Scientist: The target is a bacterial Imm33-like domain-containing protein: MQDQQRAVCLQVGAPNVGCNLHQKVGISRNVKEGLRPLNGLRIQPEGDTTGWYIWAGEVFFEASDFFVPLHVVHLADWAPLVIPYLGLPPGWRFLLTEHYEDVWEDRELLKQVEKDLFRSVR

The starting nanobody, numbered sequentially, is: QVQLVESGGGSVQAGGSLRLSCAASGRTSGALAMAWFRQAPGKERENVAVIFLYSGKTYYAESVKGRFTISRDNAKNTVYLQMNSLKPEDTAVYYCAAIYYPFLSYDSPDGYDYWGQGTQVTVSS

The two are predicted to dock like this:
């Protein structure tokens, strides 16, 4: 886990800020269904969150509880593909399939992004 | 940052056609959906058509179904609105918009994170 995260951060030129196994990500239930692509974005952590929000495919977010809390230690059971990217700092995103990778900084995430969908994880 | 630029607006007689284009530039990865909205004088901005970028699924306002078609090119950086059988009621400024961050609704302006400058469409009788 840590070696892969260090390698990704080095490859994209980002500091590795880590991701505490006992803190939470927001994750959509459809990730376990094998839908692609896997999307991730990291906002500023609040409370017991890592700031990571992860979902699959093109979902129309029909309810404020679309994201559910999941401790990082369990994330490999849901989405092993995302584990190497979890060390990226707030302001970073990824888009992944088994055959595609894009990782980029999105500084708009560092502005106060207030979405009802994120509240259910905090 | 993403910039959206519309083109293709103009004046046309009722029954005519126009094709609008929306070119996206900057960091375009991560877009979830793109849409066309329109705003006539004295009215609120309303959704016209939406395309979801991974599935290709489309949605249309009832007032334009069967006349308008939203589509995208193979490069995924340009979205089009083909407008056929135009009516004077279609006169408005047309805006391209994109969803990049999770939100609850695709037909509300509140869910769209980036907007173009708008292009005028005028349909005369």
């Amino acid at each position: 886990m840590q070696d892969q995260q260090r390698a990704v951060c080095l490859q994209v030129g980002a500091p590795n800020v880590g991701c505490n196994l006992h803190q939470k990500v927001g994750i959509s239930r459809n990730v376990k269904e094998g839908l692609r692509p896997l999307n991730g974005l990291r906002i500023q952590p609040e409370g017991d969150t890592t700031g990571w929000y992860i979902w699959a495919g093109e979902v129309f977010f029909e309810a404020s509880d679309f994201f559910v809390p999941l401790h990082v230690v369990h994330l490999a059971d849901w989405a092993p593909l995302v584990i190497p990217y979890l060390g990226l700092p707030p302001g970073w995103r990824f888009l992944l399939t088994e055959h595609y990778e894009d990782v980029w900084e999105d500084r708009e995430l560092l502005k106060q992004v207030e979405k009802d969908l994120f509240r259910s994880v905090r | 940052q993403v910039q959206l630029v519309e083109s293709g607006g103009g004046s046309v007689q009722a029954g005519g056609s126009l094709r609008l284009s929306c070119a996206a530039s900057g960091r375009t990865s991560g877009a979830l959906a793109m849409a066309w909205f329109r705003q006539a004088p004295g009215k609120e901005r309303e959704n016209v058509a939406v395309i979801f970028l991974y599935s290709g699924k489309t949605y249309y306002a009832e007032s334009v179904k069967g006349r308008f078609t939203i589509s995208r090119d193979n490069a995924k950086n340009t979205v089009y609105l083909q407008m056929n059988s135009l009516k004077p009621e279609d006169t408005a400024v047309y805006y391209c918009a994109a969803i990049y961050y999770p939100f609850l609704s695709y037909d509300s302006p509140d869910g769209y994170d980036y907007w173009g400058q708008g292009t005028q469409v005028t349909v005369s009788s």

Where do they meet?

Colleague: CDR1 reaches the target's Asp102, Trp104 and Trp55, CDR2 gathers around its Glu58, and CDR3 touches its Arg93, Asp106, Phe61 and Lys115, among others. All structures and binding outcomes here are predictions from modelled interfaces, not measurements.

Scientist: The first trial puts leucine in place of Phe52, which rests against the target's Glu58 and Phe60 from CDR2. What happens?

Colleague: It outperforms the start in silico and becomes the working design. Leu52 meets the target's Phe61, as does binder Tyr106, though binder Leu53 loses a backbone hydrogen bond. A smaller hydrophobic side chain may let the loops settle closer.

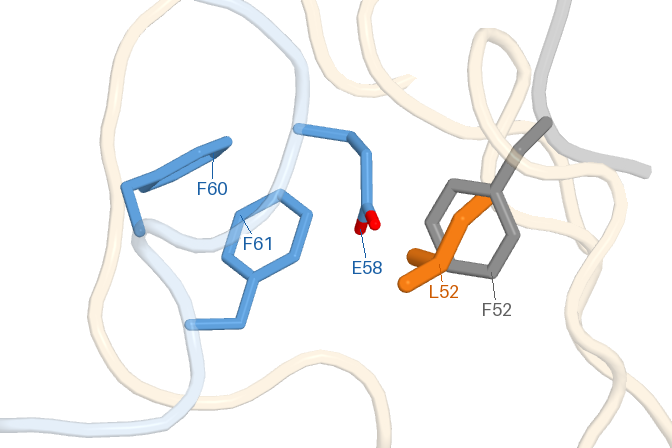
Leucine (orange) in place of Phe52 (gray), with target Glu58, Phe60 and Phe61 (blue). Each close-up shows one of several predicted models, with close polar atoms joined by dashes; the discussion ignores those that don't recur across predictions.

Scientist: What about glycine in place of CDR3's Tyr100, whose backbone hydrogen-bonds to the target's Arg93?

Colleague: Binding is predicted to weaken sharply, and no reliable pose emerges. Glycine's flexibility may unsettle the backbone that makes this bond.

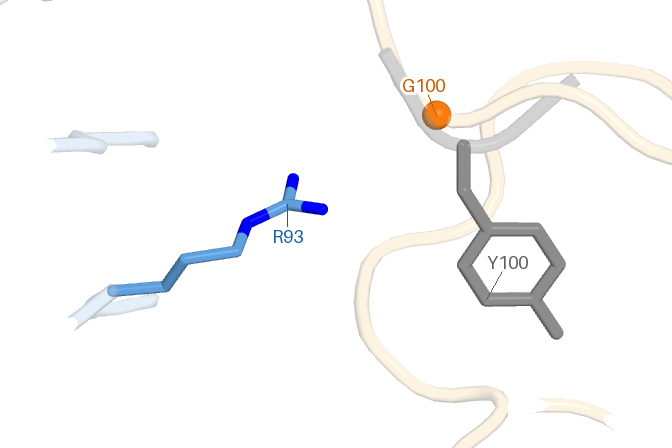
Glycine in place of Tyr100, with target Arg93.

Scientist: And asparagine in place of Tyr100, with leucine in place of Gly111, which grazes the target's Lys115?

Colleague: That is far less likely to bind, by the model. The pose is uncertain, and either replacement could be disturbing CDR3.

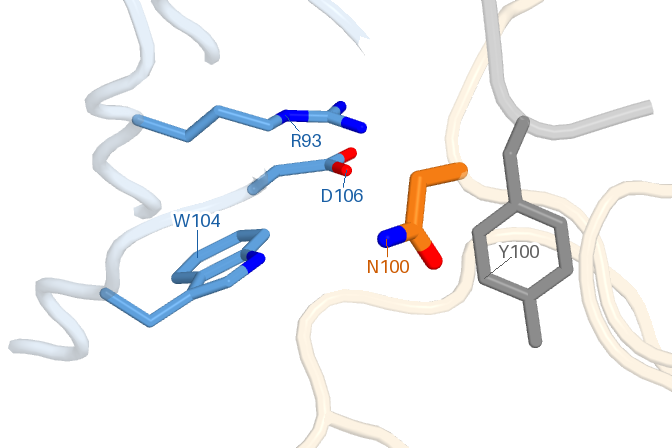
Asparagine in place of Tyr100, with target Arg93, Trp104 and Asp106.

Scientist: Next come phenylalanine in place of Leu32 and glycine in place of Ser55. The leucine lies against the target's Trp55 and Phe60, while the serine brushes its Glu58.

Colleague: The pair underperforms badly in silico, with no dependable pose. The ring might crowd CDR1, or the glycine might loosen CDR2.

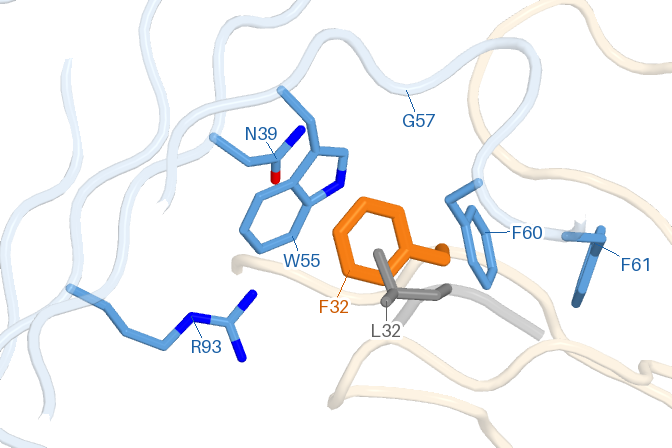
Phenylalanine in place of Leu32, with target residues including Trp55, Phe60 and Phe61.

Scientist: Ser29 hydrogen-bonds to the target's Asp102, and Tyr106 leans on its Phe61. How do proline in place of Ser29 and tryptophan in place of Tyr106 fare?

Colleague: They are predicted to weaken binding. Pro29 only skims Asp102 and its neighbours, and Trp106 meets the target's Phe60 instead. Proline cannot donate a hydrogen bond, a plausible cost, though the tryptophan may contribute.

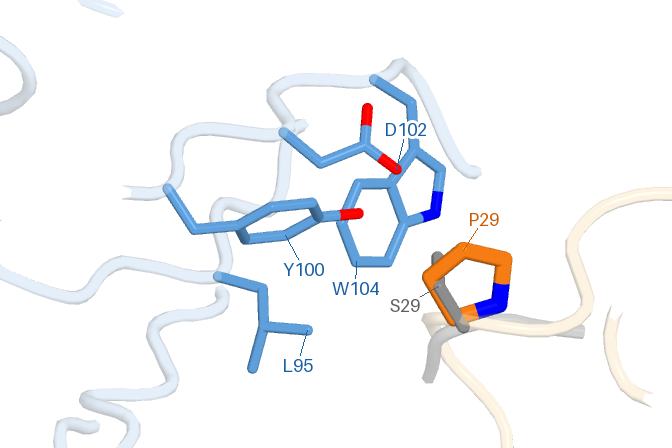
Proline in place of Ser29, with target Leu95, Tyr100, Asp102 and Trp104.

Scientist: Now phenylalanine in place of Tyr54, which covers the target's Pro37, Gly57 and Glu58, plus glutamate in place of Tyr100, the partner of target Arg93?

Colleague: By the model, this is much less likely to bind. With no trustworthy pose, the lost hydroxyl and the added charge both remain suspects.

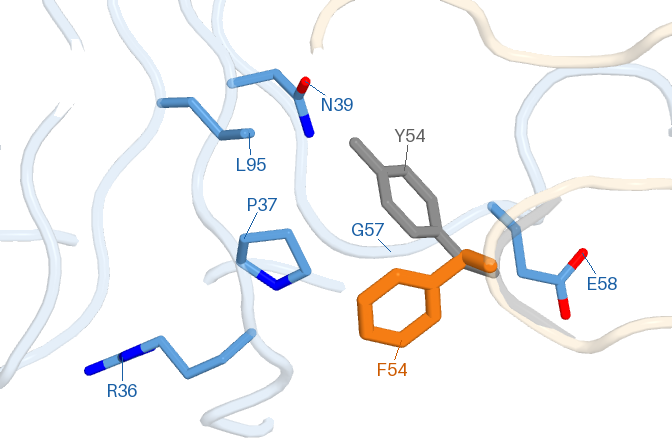
Phenylalanine in place of Tyr54, laid onto the earlier design's pose, with target residues including Pro37, Asn39 and Glu58.

Scientist: CDR3's Ile99 sits against the target's Phe61. What does asparagine in its place do?

Colleague: It underperforms in silico. Asn99 makes no lasting contact, and binder Asp113 loses its salt bridge to target Lys115. A polar amide probably suits that aromatic ring poorly.

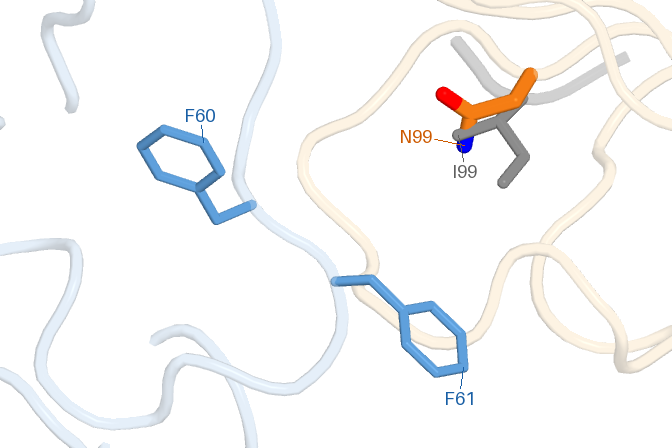
Asparagine in place of Ile99, with target Phe60 and Phe61.

Scientist: And alanine in place of Ser55, at the edge of the target's Glu58?

Colleague: The model makes it less likely to bind. Ala55 lies against Glu58, but binder Ile99 leaves target Phe61. Serine's hydroxyl may be a better neighbour for a carboxylate.

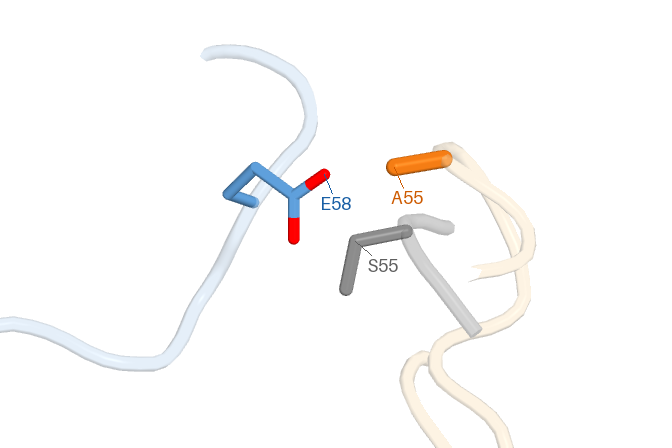
Alanine in place of Ser55, with target Glu58.

Scientist: What about threonine in place of Tyr100, by the target's Arg93, with serine in place of Gly111, by its Lys115?

Colleague: They perform about level in silico, so the working design stays. Thr100 keeps the backbone bond to Arg93, while Ser111 has no consistent partner. The tyrosine ring seems dispensable, and branched threonine may hold the backbone similarly.

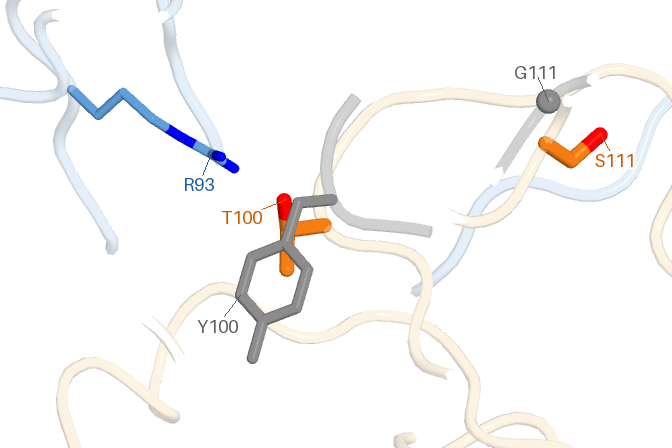
Threonine in place of Tyr100 and serine in place of Gly111, with target Arg93.

Scientist: Then tryptophan in place of Phe103, which lies against the target's Lys115?

Colleague: Predicted binding is essentially unchanged, and the replacement isn't kept. Trp103 meets the same lysine, so the larger ring apparently adds little.

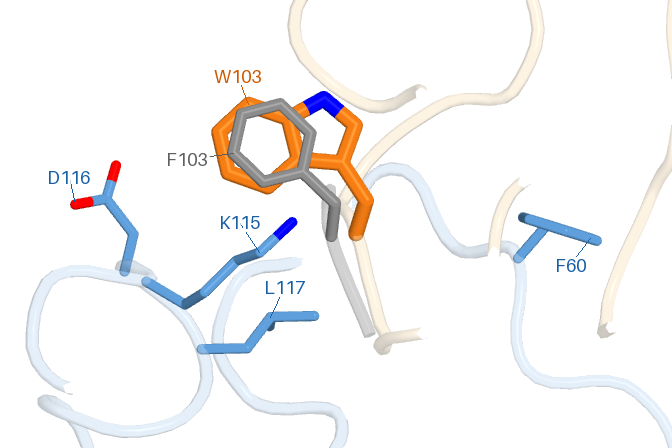
Tryptophan in place of Phe103, with target Phe60, Lys115, Asp116 and Leu117.

Scientist: In CDR1, Gly30 lightly touches the target's Arg93 and Trp104. Suppose leucine takes its place?

Colleague: It is predicted to weaken binding greatly, leaving no convincing pose. There may be no room for a side chain, or the loop may need glycine's backbone freedom.

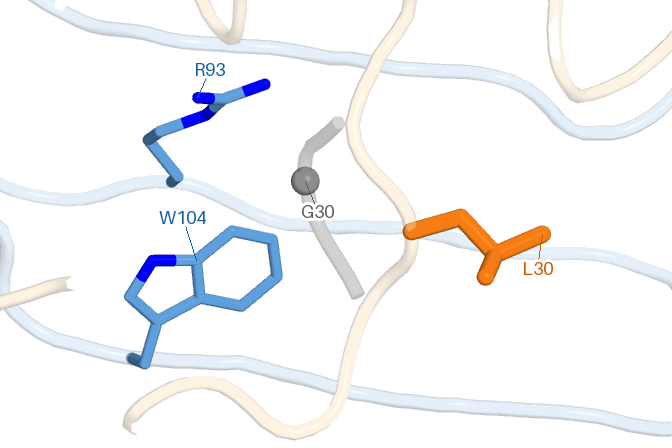
Leucine in place of Gly30, laid onto the earlier design's pose, with target Arg93 and Trp104.

Scientist: Tyr101 hydrogen-bonds to the target's Asp106 and nestles against its Leu109. What about tryptophan in place of both Tyr101 and Phe103, the neighbour of target Lys115?

Colleague: That underperforms heavily in silico, and the pose is unresolved. Since Trp103 alone is tolerated, suspicion falls on Trp101, which is bulkier and lacks the hydroxyl.

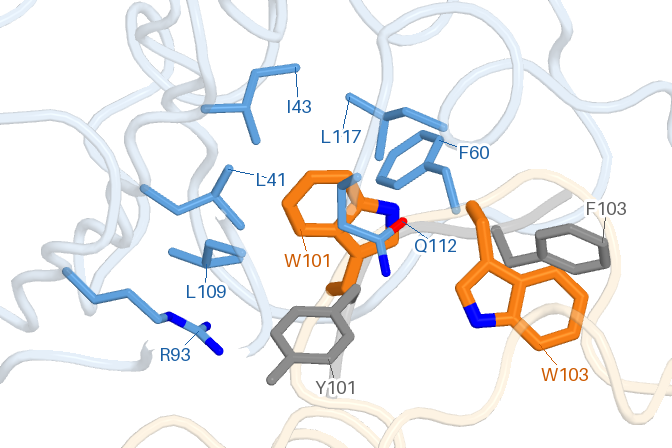
Tryptophan in place of Tyr101 and Phe103, with target residues including Arg93, Leu109 and Leu117.

Scientist: And alanine in place of Ile99, beside the target's Phe61?

Colleague: It is less likely to bind, by the model. Like asparagine, alanine loses the contact, and the salt bridge to target Lys115 goes too. This suggests that hydrophobic bulk here supports CDR3.

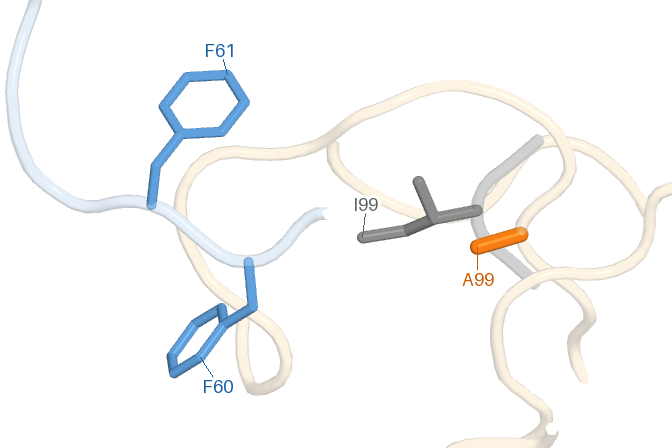
Alanine in place of Ile99, with target Phe60 and Phe61.

Scientist: Tyr114, at the end of CDR3, just reaches the target's Glu108. How does glutamine in its place fare?

Colleague: Binding is predicted to weaken. Gln114 has no stable contact, and binder Ile99 slips off target Phe61. The ring may brace the loop, since its own contact explains little.

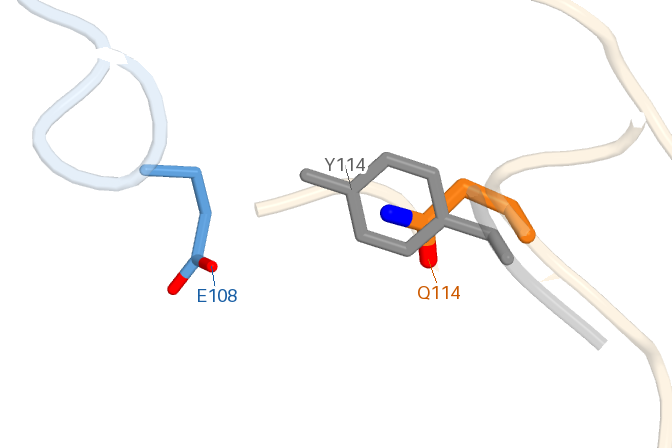
Glutamine in place of Tyr114, with target Glu108.

Scientist: What of glycine in place of Asp113, which forms the salt bridge with the target's Lys115?

Colleague: It underperforms by a wide margin in silico, without a credible pose. Losing the charge pair and loosening the loop could both matter.

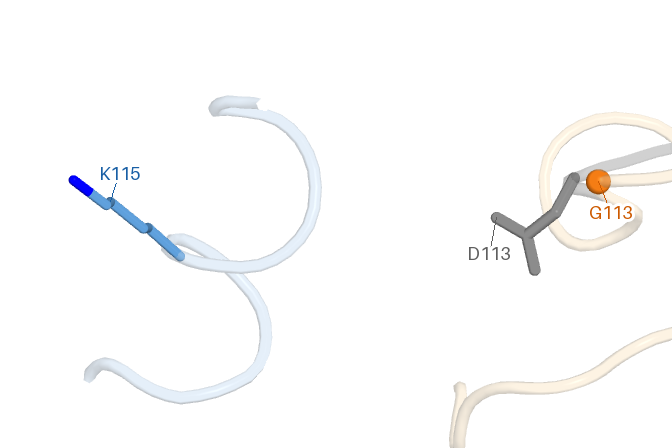
Glycine in place of Asp113, with target Lys115.

Scientist: Next are asparagine in place of Ala31, which has no regular contact, and tyrosine in place of Leu104, which touches the target's Ser64 and Leu117.

Colleague: Together they are predicted to strengthen binding, and both enter the working design. Asn31 still has no partner, and Tyr104 only brushes the target's Phe61, Glu62 and Asp116. However, binder Gly30 gains a backbone hydrogen bond to target Arg93, and binder Tyr100 a hydrogen bond to target Trp104. The benefit may be indirect, and neither replacement can be credited alone.

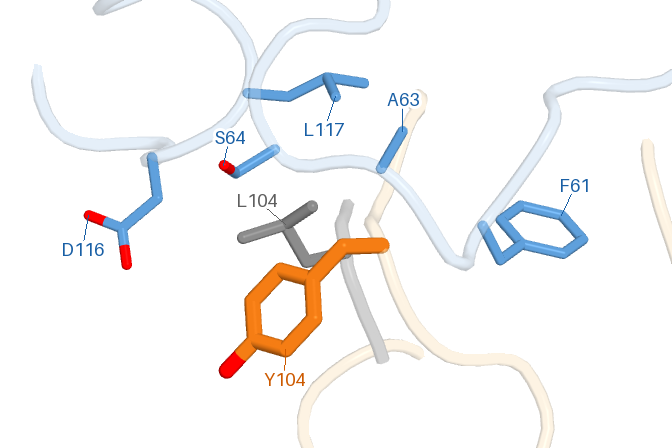
Tyrosine in place of Leu104, with target Phe61, Ala63, Ser64, Asp116 and Leu117.

Scientist: With Tyr100 now bonded to the target's Arg93 and Trp104, what about glutamate in its place, plus phenylalanine in place of Ser105, which grazes target Phe61?

Colleague: The model finds that far less likely to bind. Glu100 keeps the backbone bond and forms a salt bridge with Arg93, but it also approaches the target's Asp106. That repulsion may outweigh the gain, though Phe105, only skimming target Phe60 and Ser120, could share the blame.

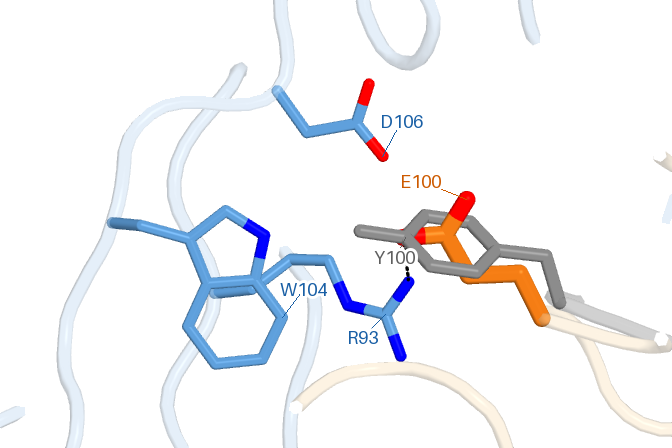
Glutamate in place of Tyr100, with target Arg93, Trp104 and Asp106.

Scientist: And threonine in place of that same Tyr100, with glutamine in place of Leu53, whose backbone bonds to the target's Glu58 in the working design?

Colleague: This outperforms the working design in silico, and both replacements are kept. Thr100 retains only the backbone bond to Arg93, Gln53 merely brushes Glu58, and binder Gly30 loses its new bond. The contacts don't explain the gain.

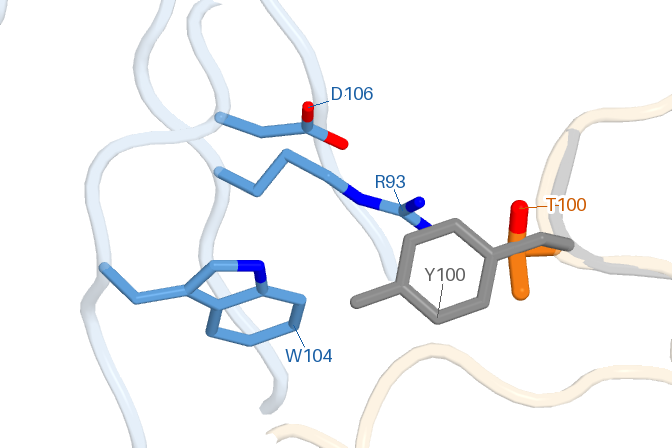
Threonine in place of Tyr100, with target Arg93, Trp104 and Asp106.

Scientist: Which design comes out best overall?

Colleague: That one, which carries Asn31, Leu52, Gln53, Thr100 and Tyr104. It far outperforms the start in silico, with a confidently modelled interface: QVQLVESGGGSVQAGGSLRLSCAASGRTSGNLAMAWFRQAPGKERENVAVILQYSGKTYYAESVKGRFTISRDNAKNTVYLQMNSLKPEDTAVYYCAAITYPFYSYDSPDGYDYWGQGTQVTVSS

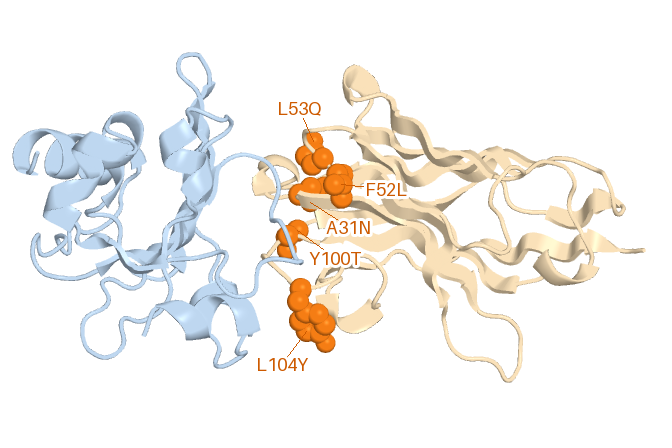
The final complex, with the target pale blue, the binder pale orange and the changed side chains as orange spheres.

Scientist: So what does this target want from a binder?

Colleague: In CDR1, the predictions favor Arg27 and Ser29 as charged and polar partners for the target's Asp102, a glycine at 30, and Leu32 against its Trp55. In CDR2, they favor leucine over phenylalanine at 52, with Tyr54 and Ser55 bonding to target Glu58.

In CDR3, they favor threonine or tyrosine at 100, presenting the backbone to target Arg93, and Tyr101 bonding to target Asp106. Pro102, never varied, lies against target Trp55 and Phe67, and Tyr106 against target Phe61. Hydrophobic Ile99, acidic Asp113 and aromatic Tyr114 seem worth keeping, perhaps partly for loop shape.

The predictions argue against bulk at binder position 30, glycine at 100 or 113, and small or polar residues at 99. From paired replacements, they more tentatively disfavor proline at 29, glutamate or asparagine at 100, and tryptophan at 101.